Mutational analysis of a nanobody against a sigma-70 region 4 domain protein

The target is an RNA polymerase sigma-70 region 4 domain-containing protein from Eubacteriales. The binder is a 113-residue nanobody, numbered sequentially along its chain and not by an antibody scheme.

Target sequence: MSNTLNRIRKYRELLADINEIDIRIQELEEDILGISGQGMEERTGKTYKITSSVEQQAEKLIEKKEQLYREQIIKKRELKRIENAITILTEEERDIMQIVHIEHRKYYVVQEKLKLSYQRVKQLEKQAAKKMEKYIY

Starting nanobody: DVQLVESGGGLVQPGGSLRLSCAASESISNIILMAWYRQGPGEQRELVAVISLSKSTNYADSVKGRFTISRDNAKNMVYLLMSNLRPEDTAVYYCNRPSSGPWGQGTQVTVSS

Here is the predicted structure of the unmutated complex.
Amino acid sequence: MSNTLNRIRKYRELLADINEIDIRIQELEEDILGISGQGMEERTGKTYKITSSVEQQAEKLIEKKEQLYREQIIKKRELKRIENAITILTEEERDIMQIVHIEHRKYYVVQEKLKLSYQRVKQLEKQAAKKMEKYIY
Amino acid sequence: DVQLVESGGGLVQPGGSLRLSCAASESISNIILMAWYRQGPGEQRELVAVISLSKSTNYADSVKGRFTISRDNAKNMVYLLMSNLRPEDTAVYYCNRPSSGPWGQGTQVTVSS
Repeated sequence: MSNTLNRIRKYRELLADINEIDIRIQELEEDILGISGQGMEERTGKTYKITSSVEQQAEKLIEKKEQLYREQIIKKRELKRIENAITILTEEERDIMQIVHIEHRKYYVVQEKLKLSYQRVKQLEKQAAKKMEKYIY
Repeated sequence: DVQLVESGGGLVQPGGSLRLSCAASESISNIILMAWYRQGPGEQRELVAVISLSKSTNYADSVKGRFTISRDNAKNMVYLLMSNLRPEDTAVYYCNRPSSGPWGQGTQVTVSS
């Protein structure tokens, strides 16, 4: 299976990963807010040592949040490249990609819809993958 | 195949608004592209708006800024909110995947003073 087809087949997983990162970022934001409230309280009534420890905790969580944002940006770009690449296909080529590679259904499903032989479907699939290749680099 | 049923059309004055609905018979949560098309009297069917699973949208130039496509995957619904309607928007509107059919009956939108 071509590298292009392998990446298209992971589209739904990629979308789920992006949504999961949103959840993790929200959890980190809540943790950071909790530390910020604790740190303000400590600064007004506690020793310098405690304040430094709280600042180190917050800094680590902020760095983790920034790493998640960078990871998500990369995944969002990949998702958009796949979507854009699909738009340049013919209707038959798009049906093949959607049914076989996004929905993970058997070739006979798209063969029946398009009224094409397996050989013809595989030919169109190869042409579509080649067209998409320059957009999913 | 997913069956798609369009509704929400009607007669409206120029400048008016309508919201079209498209009900799918099966889940659309893994269908990358959903679209609205229209066909005016004596014209060929044309693409009006497309929406992806990631909610990216594209519109025909003739409707940009006036029409909004949206999708509710949980309800298996696709919508087209049309505002500032013009007589040239008069057409039968169809919901479909950008694919080789099949087409539903569509829903008639008539913009007339």

The site lies on helices, where the target's hydrophobic Y11, L15, I86 and I102 sit among polar and charged residues, including R12, K80, E83, R94, D95, Q98 and K113. All structures and effects described here are model predictions, plausible but unverified by measurement. Each step is compared with the working design, the best sequence up to that point.

Step 1. The I32L+L33F variant shows better predicted binding and becomes the working design. In CDR1, L32 keeps the packing on target Y11 and I86 and the backbone hydrogen bond to Q98, but leaves I102. F33 rests against target E83 and I86, whereas L33 only grazed the surface. Fuller packing may outweigh several contacts lost in CDR2 and CDR3, although the mutations are not tested separately here.

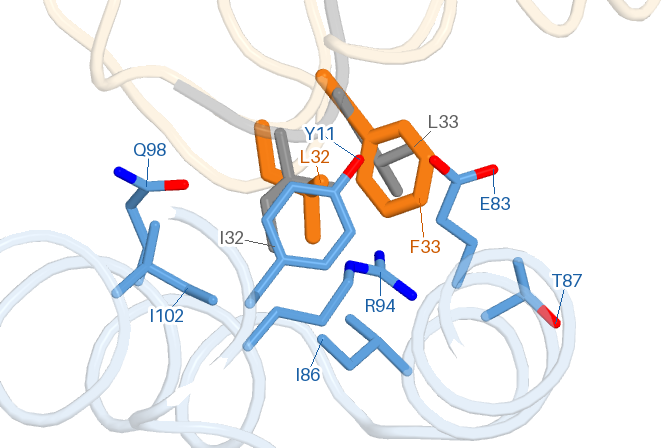
I32L+L33F near target Y11, E83 and I86, with old side chains in gray, new ones in orange and target residues in blue. Throughout, dashed lines are the polar contacts of just the one model drawn; the description keeps to bonds found in a majority of the models.

Step 2. In our computational screen, N30R+S52A+S56N is predicted to strengthen binding, and all three mutations are carried forward. R30 gives up a hydrogen bond to target R12 but still packs there despite the shared charge. In CDR2, A52 packs on target E83 in place of hydrogen bonding to it, while position 56 switches its hydrogen bond from K80 to E83. No single change can be credited.

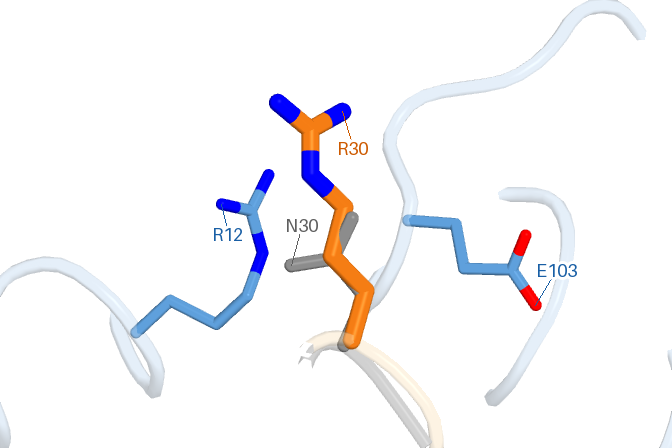
N30R with target R12 and E103.

Step 3. Comparing N56W with the working design, the predicted advantage goes to the working design. Tryptophan loses the hydrogen bond to target E83 and makes little contact in return. Binder R30 and L32 also lose their backbone bonds to Q98, though F33 gains one, suggesting that the bulky ring disturbs the fit beyond CDR2.

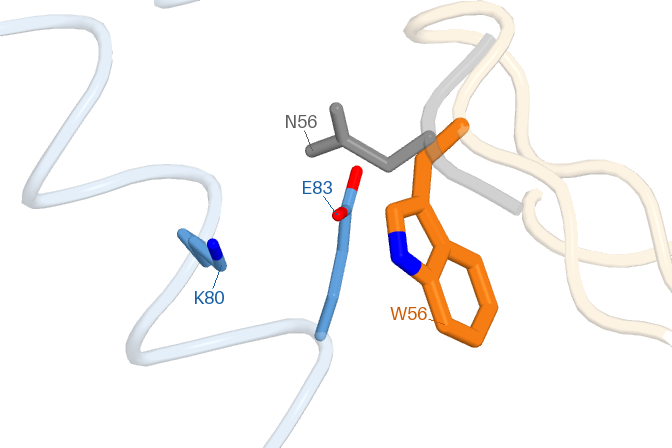
N56W with target K80 and E83.

Step 4. Applied to the working design, R30N+L32I is predicted to disfavor binding. Both mutations restore starting residues. N30 regains its hydrogen bond to target R12, while I32 keeps Y11 but trades I86 and I102 for E83. Reduced hydrophobic packing could contribute, but so could the loss of arginine.

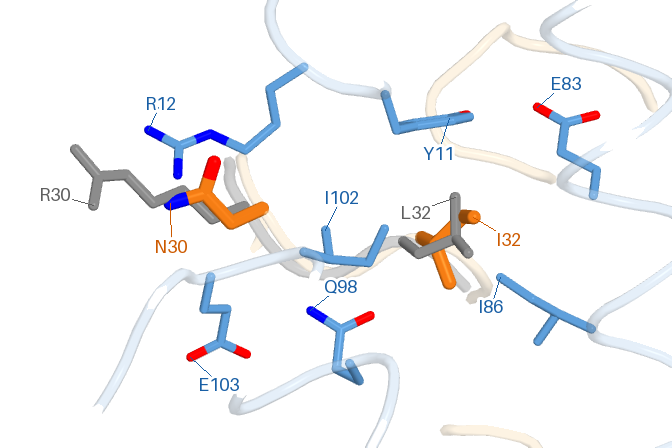
R30N+L32I with target Y11, R12, I86 and I102.

Step 5. If the binder is given N56R, it is expected to bind the target much worse. Arginine forms a salt bridge with target E83 but also lies against the positive K80. The position may be poorly suited to a long, charged side chain, even with a partner available.

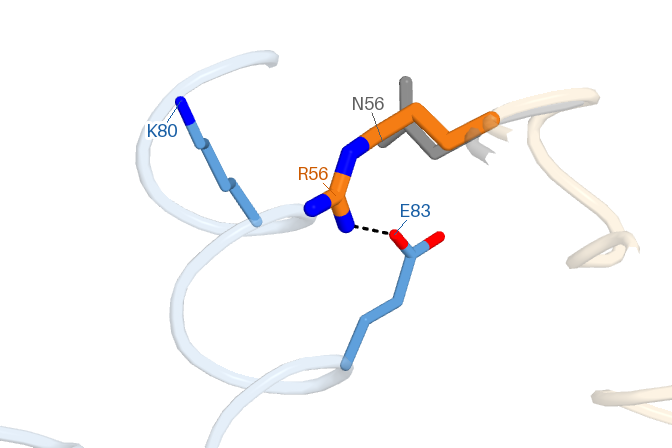
N56R with target K80 and E83.

Step 6. Computed binding places R30P+I31L+F33Y below the working design. P30 keeps the backbone bond to target Q98 but leaves R12 for E103, and position 31 remains peripheral. Y33 hydrogen bonds to the E83 backbone in place of packing on E83 and I86. Either loss of packing could account for the decline.

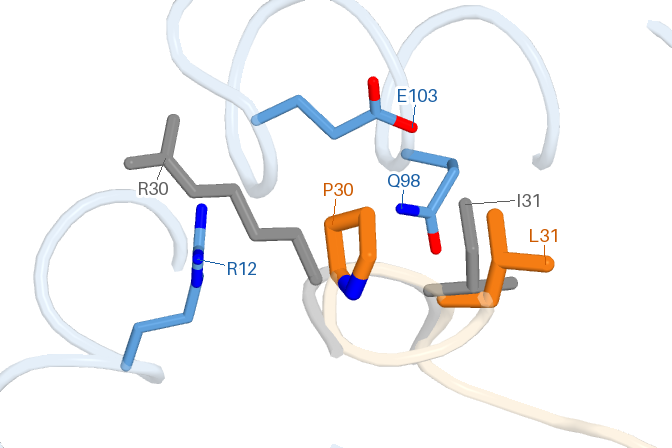
R30P+I31L with target R12, Q98 and E103.

Step 7. The L32E variant shows much poorer predicted binding. Glutamate gains a salt bridge with target R12, but loses I86 and sits close to the negative E103. The binder shifts, and its R30 loses contact with R12 and Q98. Placing a charge against the hydrophobic Y11 and I102 probably costs more than the salt bridge returns.

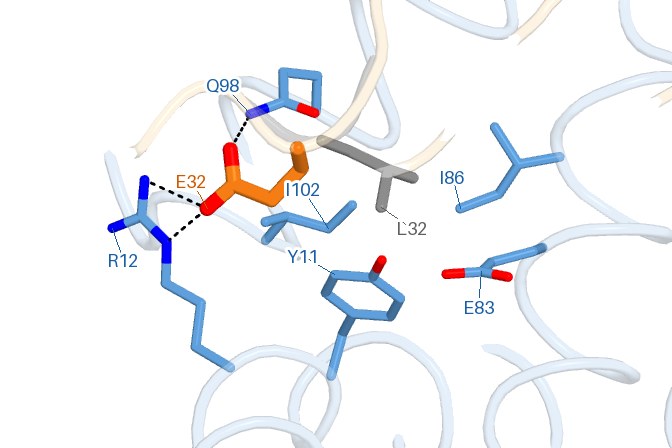
L32E with target Y11, R12, I86 and I102.

Step 8. N56Q+R97I is predicted to leave binding essentially unchanged and is not kept. Q56 loses the hydrogen bond to target E83. In CDR3, I97 removes a positive charge near target K113 and makes no stable contact. A loss and a gain may cancel, or both changes may be minor.

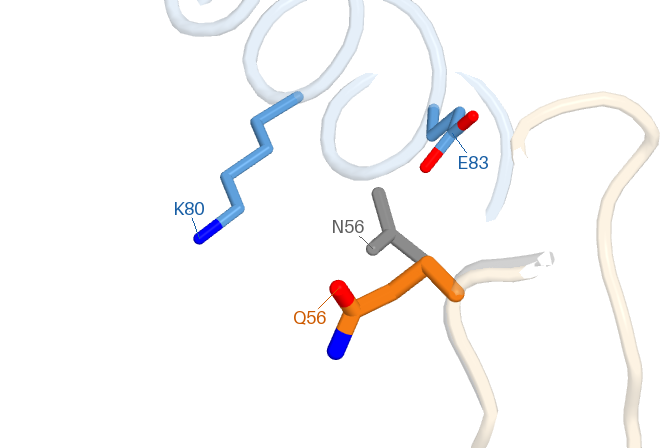
N56Q with target K80 and E83.

Step 9. Between G101S and the working design, predicted binding is about tied, and glycine stays. Either residue only brushes target K113, so the small added side chain appears to have little to engage.

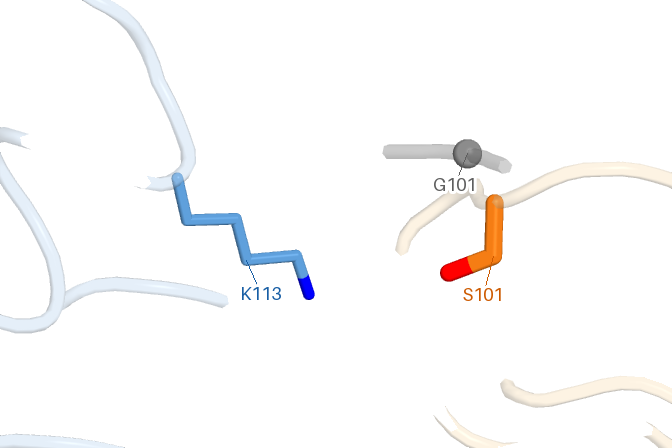
G101S with target K113.

Step 10. Applied alone, L32I is predicted to be roughly binding-neutral, and leucine stays. Isoleucine loses target I86 but retains Y11, I102 and the backbone bond to Q98. Either aliphatic residue seems to suffice, which points to R30N, alone or in combination, as the cost in step 4.

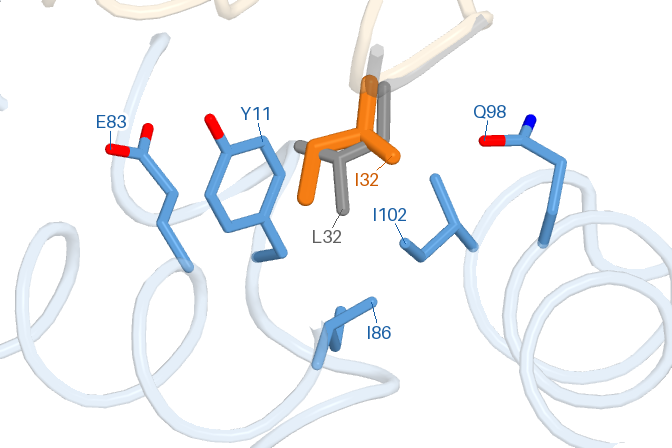
L32I with target Y11, I86, Q98 and I102.

Step 11. Given R30D+S99Y, the binder is expected to bind worse. D30 turns the like-charge pairing with target R12 into a salt bridge. Y99 packs on target R94 but gives up the serine's hydrogen bond to D95, and binder P98 loses its backbone bond to R94. These CDR3 losses may outweigh the new charge pair, though aspartate itself could also be unfavorable.

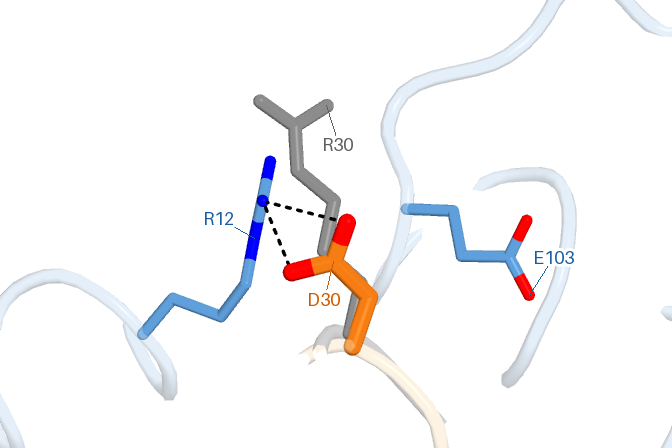
R30D with target R12 and E103.

Step 12. Modelled binding puts P98M above the working design, and the mutation is adopted. Methionine keeps the backbone bond to target R94 and adds packing against it, plausibly because a flexible nonpolar chain suits arginine's aliphatic stem. Binder D1 gains a salt bridge and G101 a backbone bond, both to target K113, while S99 loses its bond to D95.

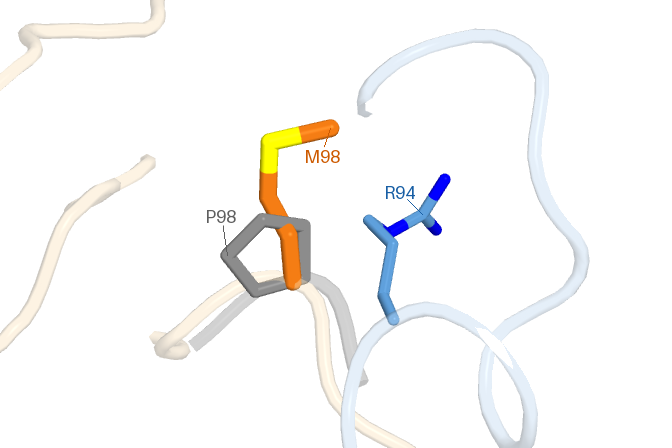
P98M with target R94.

Step 13. The L32F+S100Q variant shows far poorer predicted binding. F32 touches more of the target, adding E83 and I102, so lost packing is not the explanation. Q100 keeps the backbone bond to target D95 but loses the side-chain bond, and binder G101 releases K113. Crowding by the ring is possible, but the pair leaves the cause open.

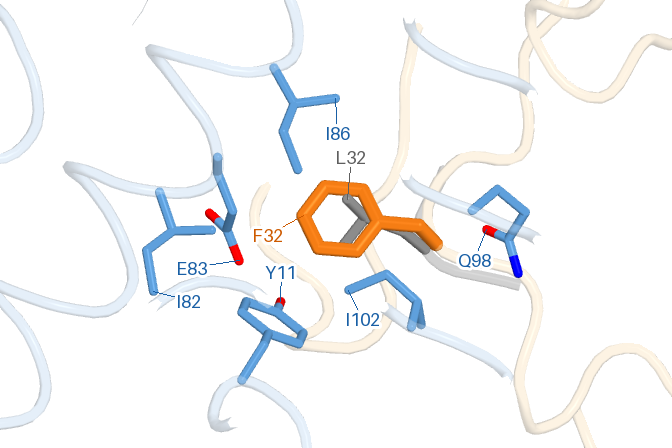
L32F with target Y11, E83, I86 and I102.

Step 14. The screen predicts that I31Q leaves binding about the same, and it is not kept. Glutamine packs on and hydrogen bonds to target Q98, which isoleucine scarcely reaches. The new bond may only repay the cost of taking both polar groups out of water.

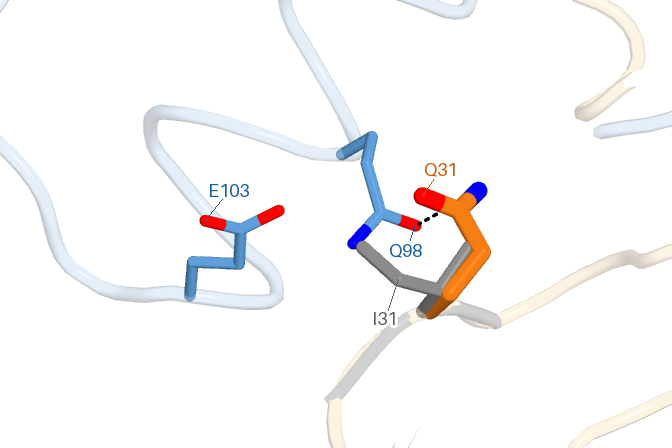
I31Q with target Q98 and E103.

Step 15. For N56Y+S99Y+S100Y against the working design, the working design has a large predicted advantage. Y56 keeps target K80 but loses the bond to E83. Y99 and Y100 pack across target E91, R94, D95, Q98 and L114, while the hydrogen bonds to D95, both K113 contacts and binder M98's packing on R94 disappear. The rings seem to displace better-matched interactions.

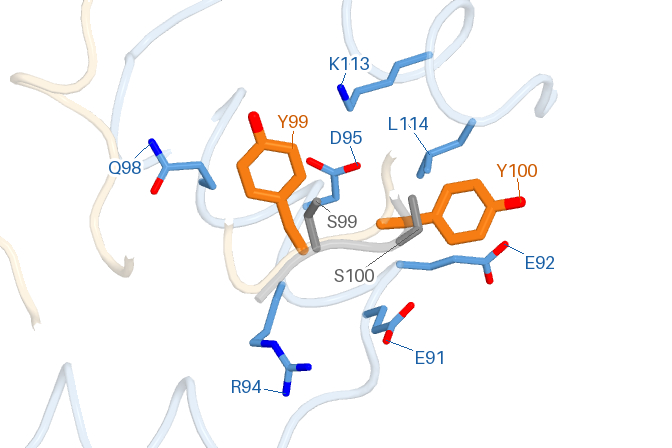
S99Y+S100Y with target E91, R94, D95 and L114.

Step 16. Applied together, R30Y+N56D+M98E is predicted to strongly disfavor binding. Y30 preserves the contacts with target R12 and Q98. D56 and E98 form salt bridges with target K80 and R94, respectively, but D56 now faces the negative E83. That repulsion, and the lost backbone bonds from binder S100 and G101, may outweigh both bridges.

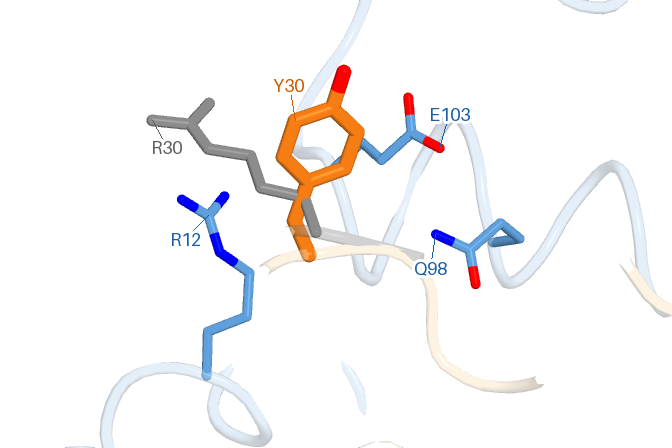
R30Y with target R12, Q98 and E103.

Step 17. With S100R, the binder is expected to bind about as before, and serine stays. Arginine gives up the side-chain bond to target D95 but keeps the backbone bond, packs on E92 and L114, and forms a salt bridge with E92. The exchange appears even, so length alone is not penalized here.

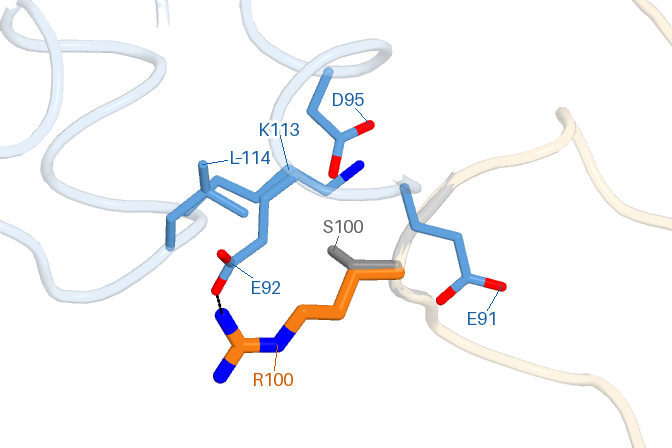
S100R with target E92, D95 and L114.

Step 18. Computed binding places L53F+N56D+S100F far below the working design. F53 adds target L15 to its packing on Y11, and F100 trades the side-chain bond to D95 for packing on L114. D56 again pairs with target K80 at the expense of the bond to E83. N56D is shared with step 16, making it a suspect, but it is never isolated.

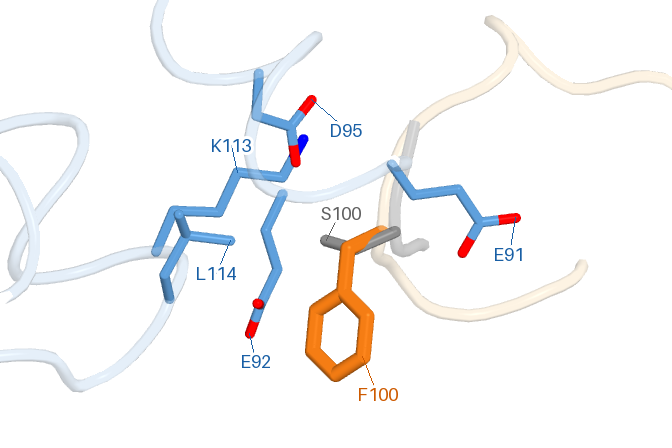
S100F with target D95 and L114.

The best design overall is that of step 12, combining N30R+I32L+L33F+S52A+S56N+P98M. It is predicted to bind far better than the starting nanobody, and its modelled interface is confident.

Final sequence: DVQLVESGGGLVQPGGSLRLSCAASESISRILFMAWYRQGPGEQRELVAVIALSKNTNYADSVKGRFTISRDNAKNMVYLLMSNLRPEDTAVYYCNRMSSGPWGQGTQVTVSS

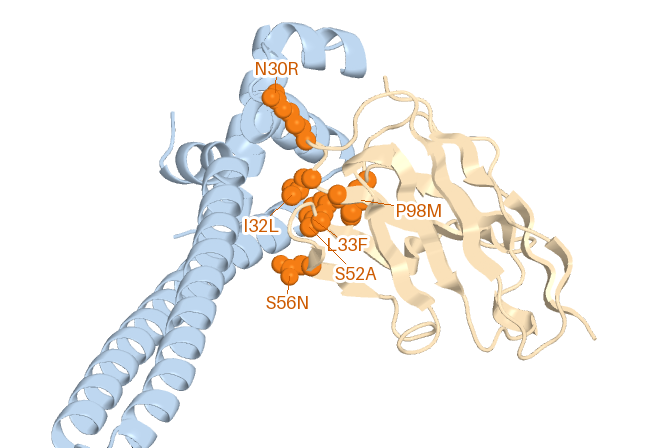
The final complex, with the target in pale blue, the binder in pale orange and side chains that differ from the start as orange spheres.

The predictions favor hydrophobic coverage of target Y11 and I86, supplied by leucine or isoleucine at binder position 32, F33 and L53. Binder positions 30 and 32 hold target Q98 through backbone bonds, and arginine at 30 is favored despite the neighboring R12. Around target K80 and E83, the preferred design uses modest, uncharged side chains: A52, S54 and N56. In CDR3, the predictions favor methionine at 98 against target R94, and serine or arginine at 100 with a backbone bond to D95. Binder D1 and G101 engage target K113, while positions 31 and 101 tolerate the substitutions tried.

The clearest changes to avoid are glutamate at 32 and tryptophan or arginine at 56. Phenylalanine at 32, aspartate or tyrosine at 56, and aromatic residues at 99 or 100 are also suspect, though tested only in combinations. An added salt bridge does not by itself predict tighter binding to this target.